A loop cysteine, flanked by valine and glycine, marks the site examined here on NosL, a copper-binding lipoprotein from Stutzerimonas stutzeri.

The target sequence was: CGEKEEVQQSLEPVAFHDSDECHVCGMIITDFPGPKGQAVEKRGVKKFCSTAEMLGWWLQPENRLLDAKLYVHDMGRSVWEKPDDGHLIDATSAYYVVGTSLKGAMGASLASFAEEQDAKALAGMHGGRVLRFEEIDQALLQEAASMQHGGMHDHAPNGAHNAHAGH

The starting design, a 77-residue minibinder, was: GPEEELERVVRELLDYVKEEYGLDPELEYYAFPYTPERGPRAYVRIRVRNLIIYANIRLRDDSGRIYIKFYLFRLRR

In silico complex, binder last:
């Protein structure tokens, strides 16, 4: 058999630690279900508690000049409640499901997948439609966020269930 | 309690923006995660026309002052 695929770039994804805060909203990333995002640069990594927040961040004009590699969890190889950091994939090659009934951090969530068939399976079970990275713009992200909200309160006196409210 | 205080701060901010600038802010997400280590905080996502405001709001415990950290998204140029 032939040679292995070319070795990956030096911008490899990293694990999420339980003290990591979202670059955008400041929430503790691992307290919430659903796929997470990273932007890996040579000088550091920005971490995001949801794919929607990472994509919204990336779409800002000032961030398009960054020499960063974007990663999201492959939910075809993860469970929703606890995504697997061993399956972080190139965000620009991923399939996304928007409009699903599953909840992530900040409510809105775009489920991300390495394989189209896994994305279609989730859409069949939980609703939504499958998109590619290039089809995602700010208007779509805002529309998805608006559809999920309406007076959400997720605090309780003894350590709110906000991390579990994703179902 | 601090949860009620943070809810009031968020409501006052929204009312201020509405009254002083004639805008119509929409509160799209509101969370009160509580941990003893970090104290009471509110995390909000607010839409105002073509802006999305992510805010992390924390009470200063002995002075009544508040700390707010923002991140702004523009929906269009």
């Amino acid at each position: 058999c032939g040679e292995k695929e070319e070795v990956q770039q030096s911008l490899e994804p990293v694990a999420f630690h339980d003290s990591d805060e979202c670059h955008v909203c400041g929430m503790i990333i691992t307290d919430f279900p659903g796929p997470k995002g990273q932007a890996v640069e040579k000088r550091g990594v920005k971490k995001f508690c949801s794919t929607a927040e990472m994509l919204g961040w990336w779409l800002q004009p000032e961030n398009r000049l960054l020499d960063a590699k974007l990663y999201v969890h492959d939910m075809g190889r993860s469970v929703w409640e606890k995504p697997d950091d061993g399956h972080l994939i190139d965000a620009t090659s991923a399939y996304y499901v928007v409009g699903t009934s599953l909840k992530g951090a900040m409510g809105a969530s775009l489920a991300s997948f390495a394989e189209e068939q896994d994305a279609k399976a989730l859409a069949g079970m939980h609703g939504g439609r499958v998109l590619r990275f290039e089809e995602i713009d700010q208007a779509l992200l805002q529309e998805a966020a608006s559809m999920q909200h309406g007076g959400m309160h997720d605090h309780a006196p003894n350590g709110a269930h906000n991390a579990h409210a994703g179902h | 309690g601090p949860e009620e205080e943070l809810e009031r701060v968020v409501r006052e901010l929204l009312d201020y923006v509405k009254e002083e600038y004639g805008l119509d802010p929409e509160l799209e997400y509101y969370a009160f995660p509580y941990t003893p280590e970090r104290g009471p905080r509110a995390y909000v996502r607010i839409r105002v026309r073509n802006l999305i405001i992510y805010a992390n709001i924390r009470l200063r415990d002995d002075s009544g002052r508040i700390y707010i950290k923002f991140y702004l998204f523009r929906l269009r140029r």

All structures were computed, and each verdict on binding is a prediction drawn from a modeled interface, not a measurement. The binder met NosL mainly through four strands. Each trial made swaps in the best binder so far, called the reference.

## Trial 1: positions 3, 29 and 54

Under Glu3 to Met, Tyr29 to Phe and Tyr54 to Met, the predicted interface became far weaker. Glu3 had touched the target's His155, Tyr29 its Met106, Gly107 and His149, and Tyr54 its Val24, Cys25, Glu53 and Met106. The variant could not be placed reliably, and no single swap could be blamed. The starting design remained the reference.

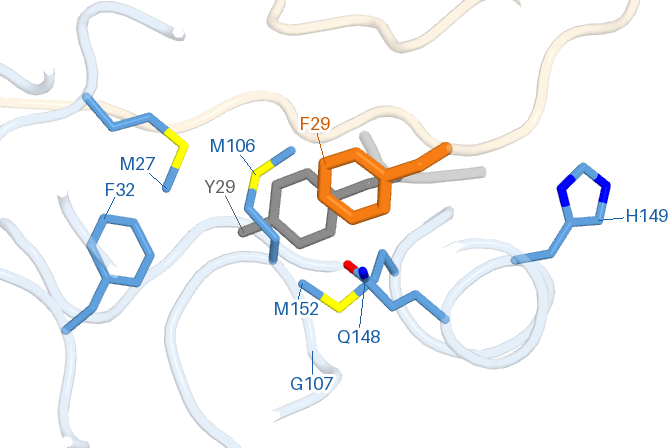
Tyr29 to Phe, with the old side chain gray, the new one orange, and target residues including Met106 and Gly107 blue. The close-ups each come from a single predicted structure, whose polar contacts are dashed; the description keeps to bonds found in a majority of the models.

## Trial 2: positions 24, 29 and 76

For Asp24 to Glu, Tyr29 to Trp and Arg76 to Tyr, the prediction was greatly enhanced binding. In a shifted pose, Trp29 lay against the target's Met27, Phe32 and Met106, a nonpolar cluster suited to a broad indole ring. Tyr76 reached target Pro61, and binder Arg45 gained a salt bridge to target Glu53, while position 24 still had no lasting contact. The credit could not be divided, and all three swaps entered the reference.

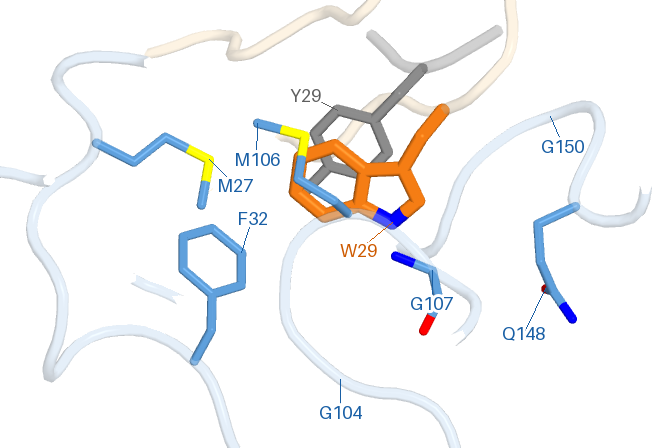
Tyr29 to Trp beside the target's Met27, Phe32 and Met106.

## Trial 3: positions 1, 4 and 26

The computed verdict on Gly1 to Asn, Glu4 to Gln and Glu26 to Asn was strongly unfavorable. Glu26 had hydrogen-bonded to target His149, whereas Asn26 found no steady partner, and the binder sat differently. Positions 1 and 4 held no contact before or after. The lost bond may have contributed, but its share was not isolated. The reference stood.

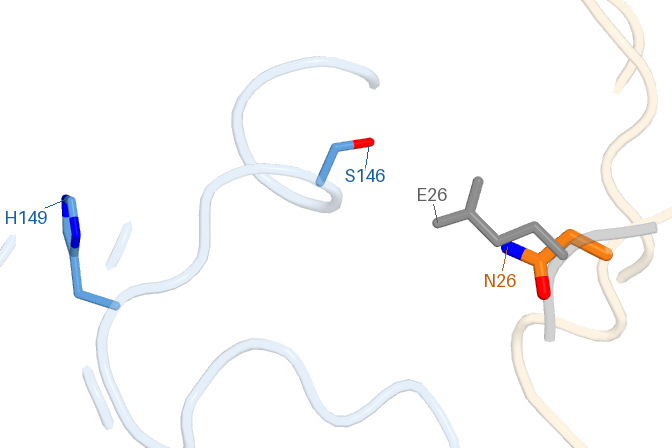
Glu26 to Asn with the target's Ser146 and His149.

## Trial 4: position 31

Ala31 to Arg was highly unfavorable for predicted binding and was dropped. Arginine kept alanine's contact with target Phe32 and added hydrogen bonds to the target backbone at Gly104 and Ala105, plus a salt bridge to Asp154. However, the binder moved and its Trp29 left Phe32. The long side chain may have disturbed a fit worth more than the new bonds.

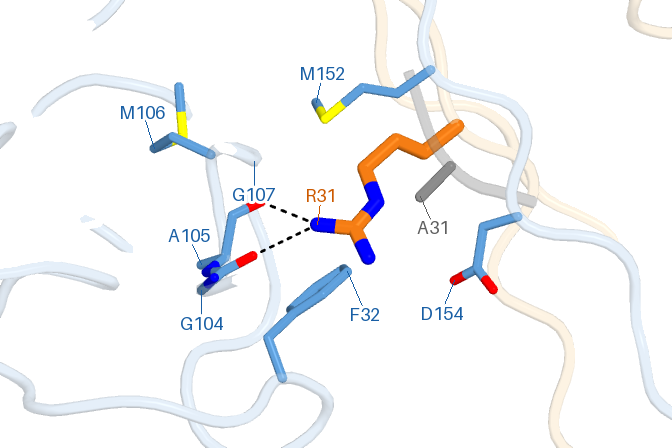
Ala31 to Arg among the target's Phe32, Gly104, Ala105 and Asp154.

## Trial 5: position 29

Introducing Trp29 to Phe sharply lowered predicted binding. The smaller ring touched the target's Met106 and Gly107, much as the original tyrosine had, but no longer reached Met27 or Phe32. This single swap showed the value of tryptophan, probably because its fused rings could span both target loops. Trp29 stayed.

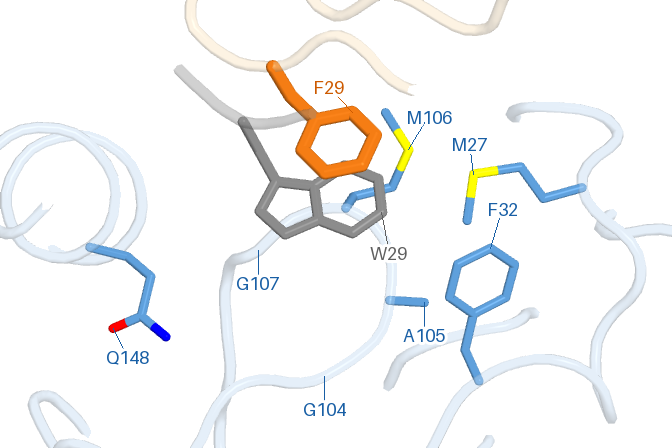
Trp29 to Phe with the target's Met27, Phe32, Met106 and Gly107.

## Trial 6: position 43

With Tyr43 to Phe, the modeled interface became weaker. Tyrosine had rested on the target's Met27 and Phe32 while hydrogen-bonding to the backbone of Ile28. Phenylalanine settled on Cys25, Gly26 and Met27 instead, and the binder's Arg38 and Arg45 lost their salt bridges. The hydroxyl apparently helped hold the binder in register, and the reference kept it.

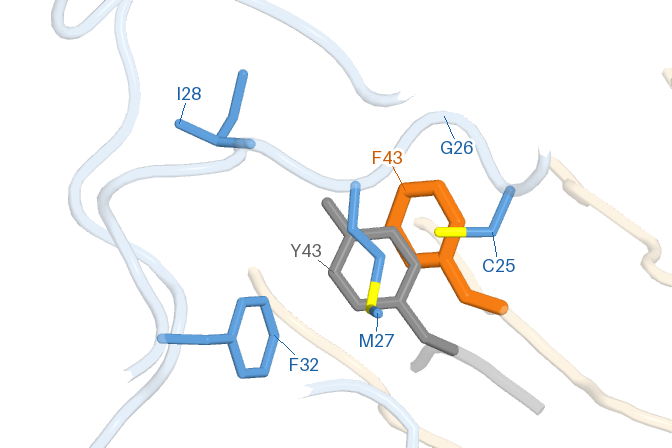
Tyr43 to Phe near the target's Gly26, Met27, Ile28 and Phe32.

## Trial 7: position 34

For Tyr34 to Ala, the prediction was essentially unchanged binding, and the swap was not adopted. Neither side chain engaged the target steadily. The pose nevertheless moved, taking binder Trp29 off the target's Met27 and Phe32 while contacts formed near the target's C-terminus. The contacts did not explain why that loss was tolerated here.

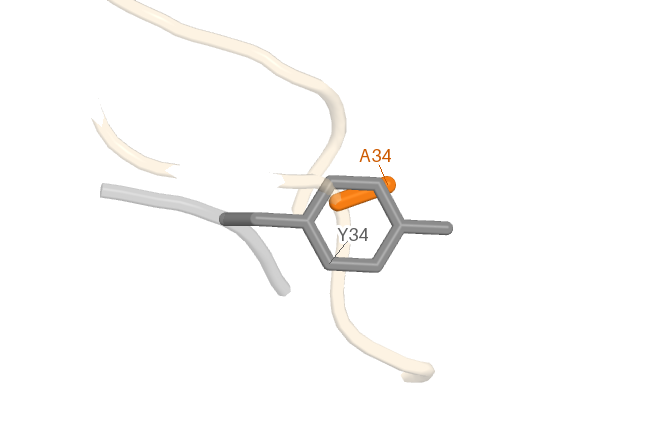
Tyr34 to Ala, with the old binder laid onto the new pose and no target residue near enough to draw.

## Trial 8: position 38

Against this target, Arg38 to Tyr was computed to be unfavorable. Arginine had lain against the target's Ile28 and formed a salt bridge with its Asp31. Tyrosine made no lasting contact, suggesting that a neutral ring was a poor substitute for a flexible, positive side chain beside this carboxylate. The reference was unchanged.

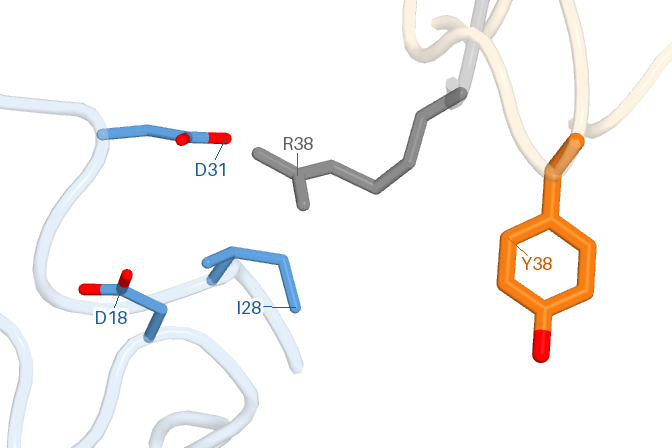
Arg38 to Tyr with the target's Asp18, Ile28 and Asp31.

## Trial 9: position 31

Ala31 to Glu was unfavorable for modeled binding. Glutamate still touched target Phe32 and added hydrogen bonds to the target's Asn162 and Ala163, but the binder shifted and its Arg45 lost the salt bridge to target Glu53. Since both charges had fared poorly here, small size or nonpolar character seemed to be alanine's advantage. It was retained.

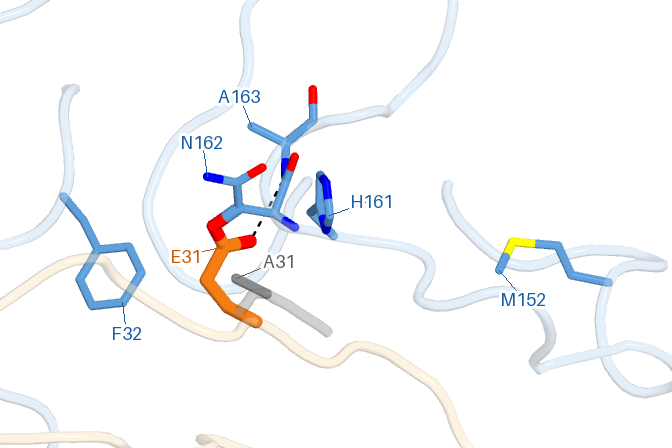
Ala31 to Glu beside the target's Phe32, Asn162 and Ala163.

## Trial 10: position 38

Introducing Arg38 to Met lowered expected binding. Although long and flexible, methionine kept neither the packing against target Ile28 nor the pairing with Asp31. Together with the tyrosine result, this pointed to arginine's charged tip as the useful feature. Arg38 remained.

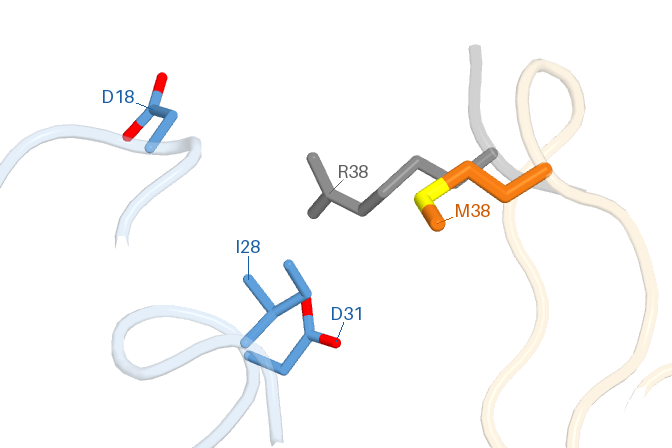
Arg38 to Met with the target's Asp18, Ile28 and Asp31.

## Trial 11: position 28

Under Glu28 to Gln, the predicted interface became stronger. Glutamate had only grazed the target's Ala145, Ser146, Gln148 and His149. Glutamine settled against Ala145, and binder Glu26 exchanged its packing on His149 for a hydrogen bond and packing with Ser146. A neutral amide is cheaper to shield from water than a carboxylate, which may explain the closer fit. This variant became the reference.

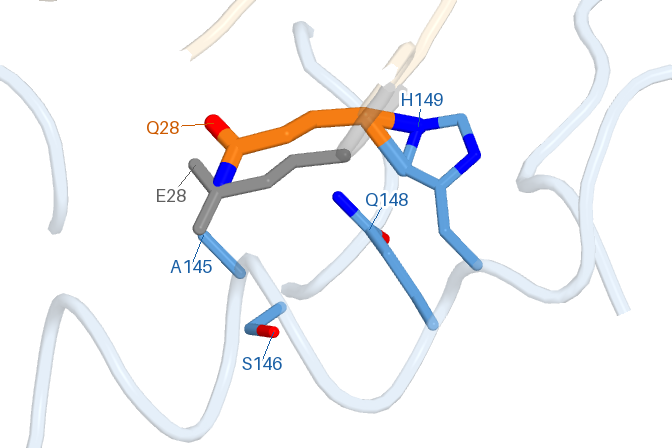
Glu28 to Gln near the target's Ala145, Ser146, Gln148 and His149.

## Trial 12: position 33

For Pro33 to Lys, the prediction was slightly enhanced binding. Proline had touched only target Phe32. Lysine kept that contact, leaned on Asp31 and hydrogen-bonded to its backbone, while binder Trp29 additionally reached target Ala105. Lysine's reach and ability to donate hydrogen bonds plausibly supplied the small gain, and the swap was carried forward.

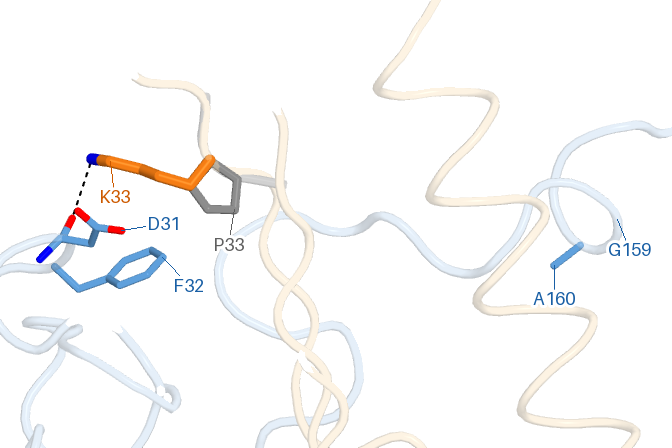
Pro33 to Lys beside the target's Asp31 and Phe32.

## Trial 13: positions 30, 33 and 69

Together, Tyr30 to Phe, Lys33 to Val and Lys69 to Arg had no appreciable computed effect. Phe30 gained a backbone hydrogen bond to target Gly150 and contact with His153, while Arg69 merely brushed target Glu21. Val33 met the target's Phe32 and Pro157 but gave up Asp31, which also lost its salt bridge to binder Arg38. Gains and losses may have canceled. None of the swaps was kept.

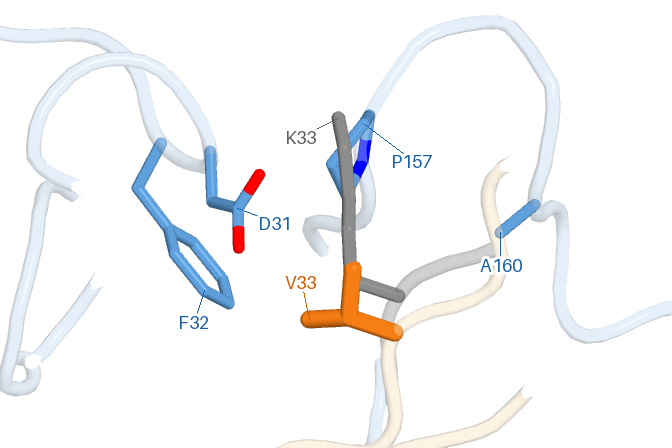
Lys33 to Val with the target's Asp31, Phe32 and Pro157.

## Trial 14: position 30

Tyr30 to Phe alone was about neutral for predicted binding. Tyrosine had skimmed the target's Gly151 and Met152, and phenylalanine rested on them more fully without evident benefit. Unlike the hydroxyl of binder Tyr43, this one appeared dispensable. The reference stayed as it was.

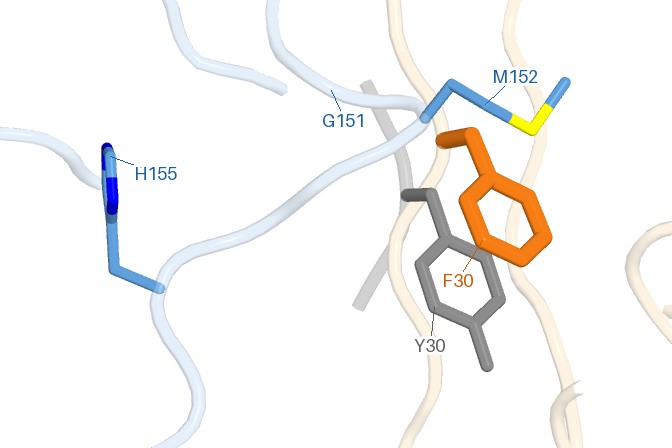
Tyr30 to Phe near the target's Gly151, Met152 and His155.

## Trial 15: position 47

Introducing Arg47 to Tyr lowered predicted binding. The ring packed against target Gln142, which arginine had scarcely reached, but the binder shifted. Its Glu26, Gln28 and Trp29 lost their packing on the target's Ser146, Ala145 and Ala105, respectively. The local gain seemingly cost more elsewhere, and the swap was discarded.

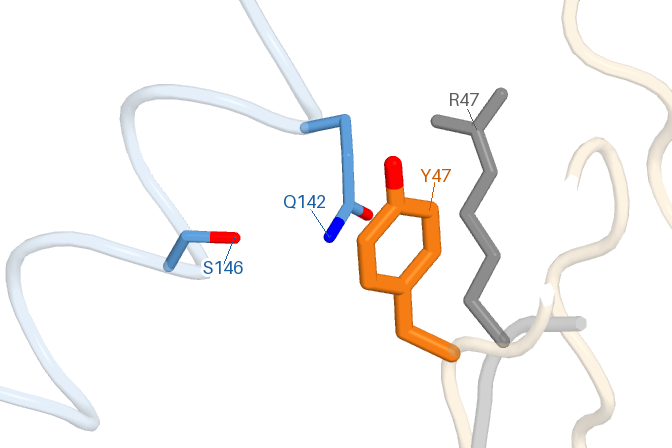
Arg47 to Tyr with the target's Gln142 and Ser146.

## The final design and its lessons

The best design came from trial 12 and carried Asp24 to Glu, Glu28 to Gln, Tyr29 to Trp, Pro33 to Lys and Arg76 to Tyr. Its interface was modeled with confidence and predicted to be far better than that of the starting design.

Its sequence was: GPEEELERVVRELLDYVKEEYGLEPELQWYAFKYTPERGPRAYVRIRVRNLIIYANIRLRDDSGRIYIKFYLFRLYR

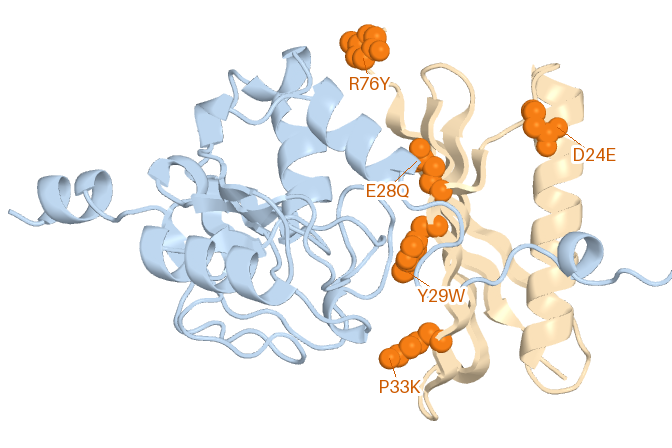
The final complex, with the target pale blue, the binder pale orange, and side chains that differ from the start as orange spheres.

The predictions favored aromatic cover for the target's Met27, Phe32 and Met106, supplied by tryptophan at binder position 29 and a hydrogen-bonding tyrosine at 43, with a small alanine nearby at 31. Beside target Asp31, they preferred arginine at binder position 38 and, slightly, lysine at 33. Against target Ala145, they preferred neutral glutamine to glutamate at position 28. The binder's Arg45, Tyr54, Tyr71 and Phe73 extended the interface over the target's Val24, Cys25, Glu53 and Trp57, although none was tested alone.

The predictions disfavored a smaller ring at binder position 29, long charged residues at 31, uncharged replacements at 38, removal of the hydroxyl at 43 and tyrosine at 47. Added contacts, particularly with the target's histidine-rich tail, were no guarantee of better predicted binding when they came at the expense of the existing fit.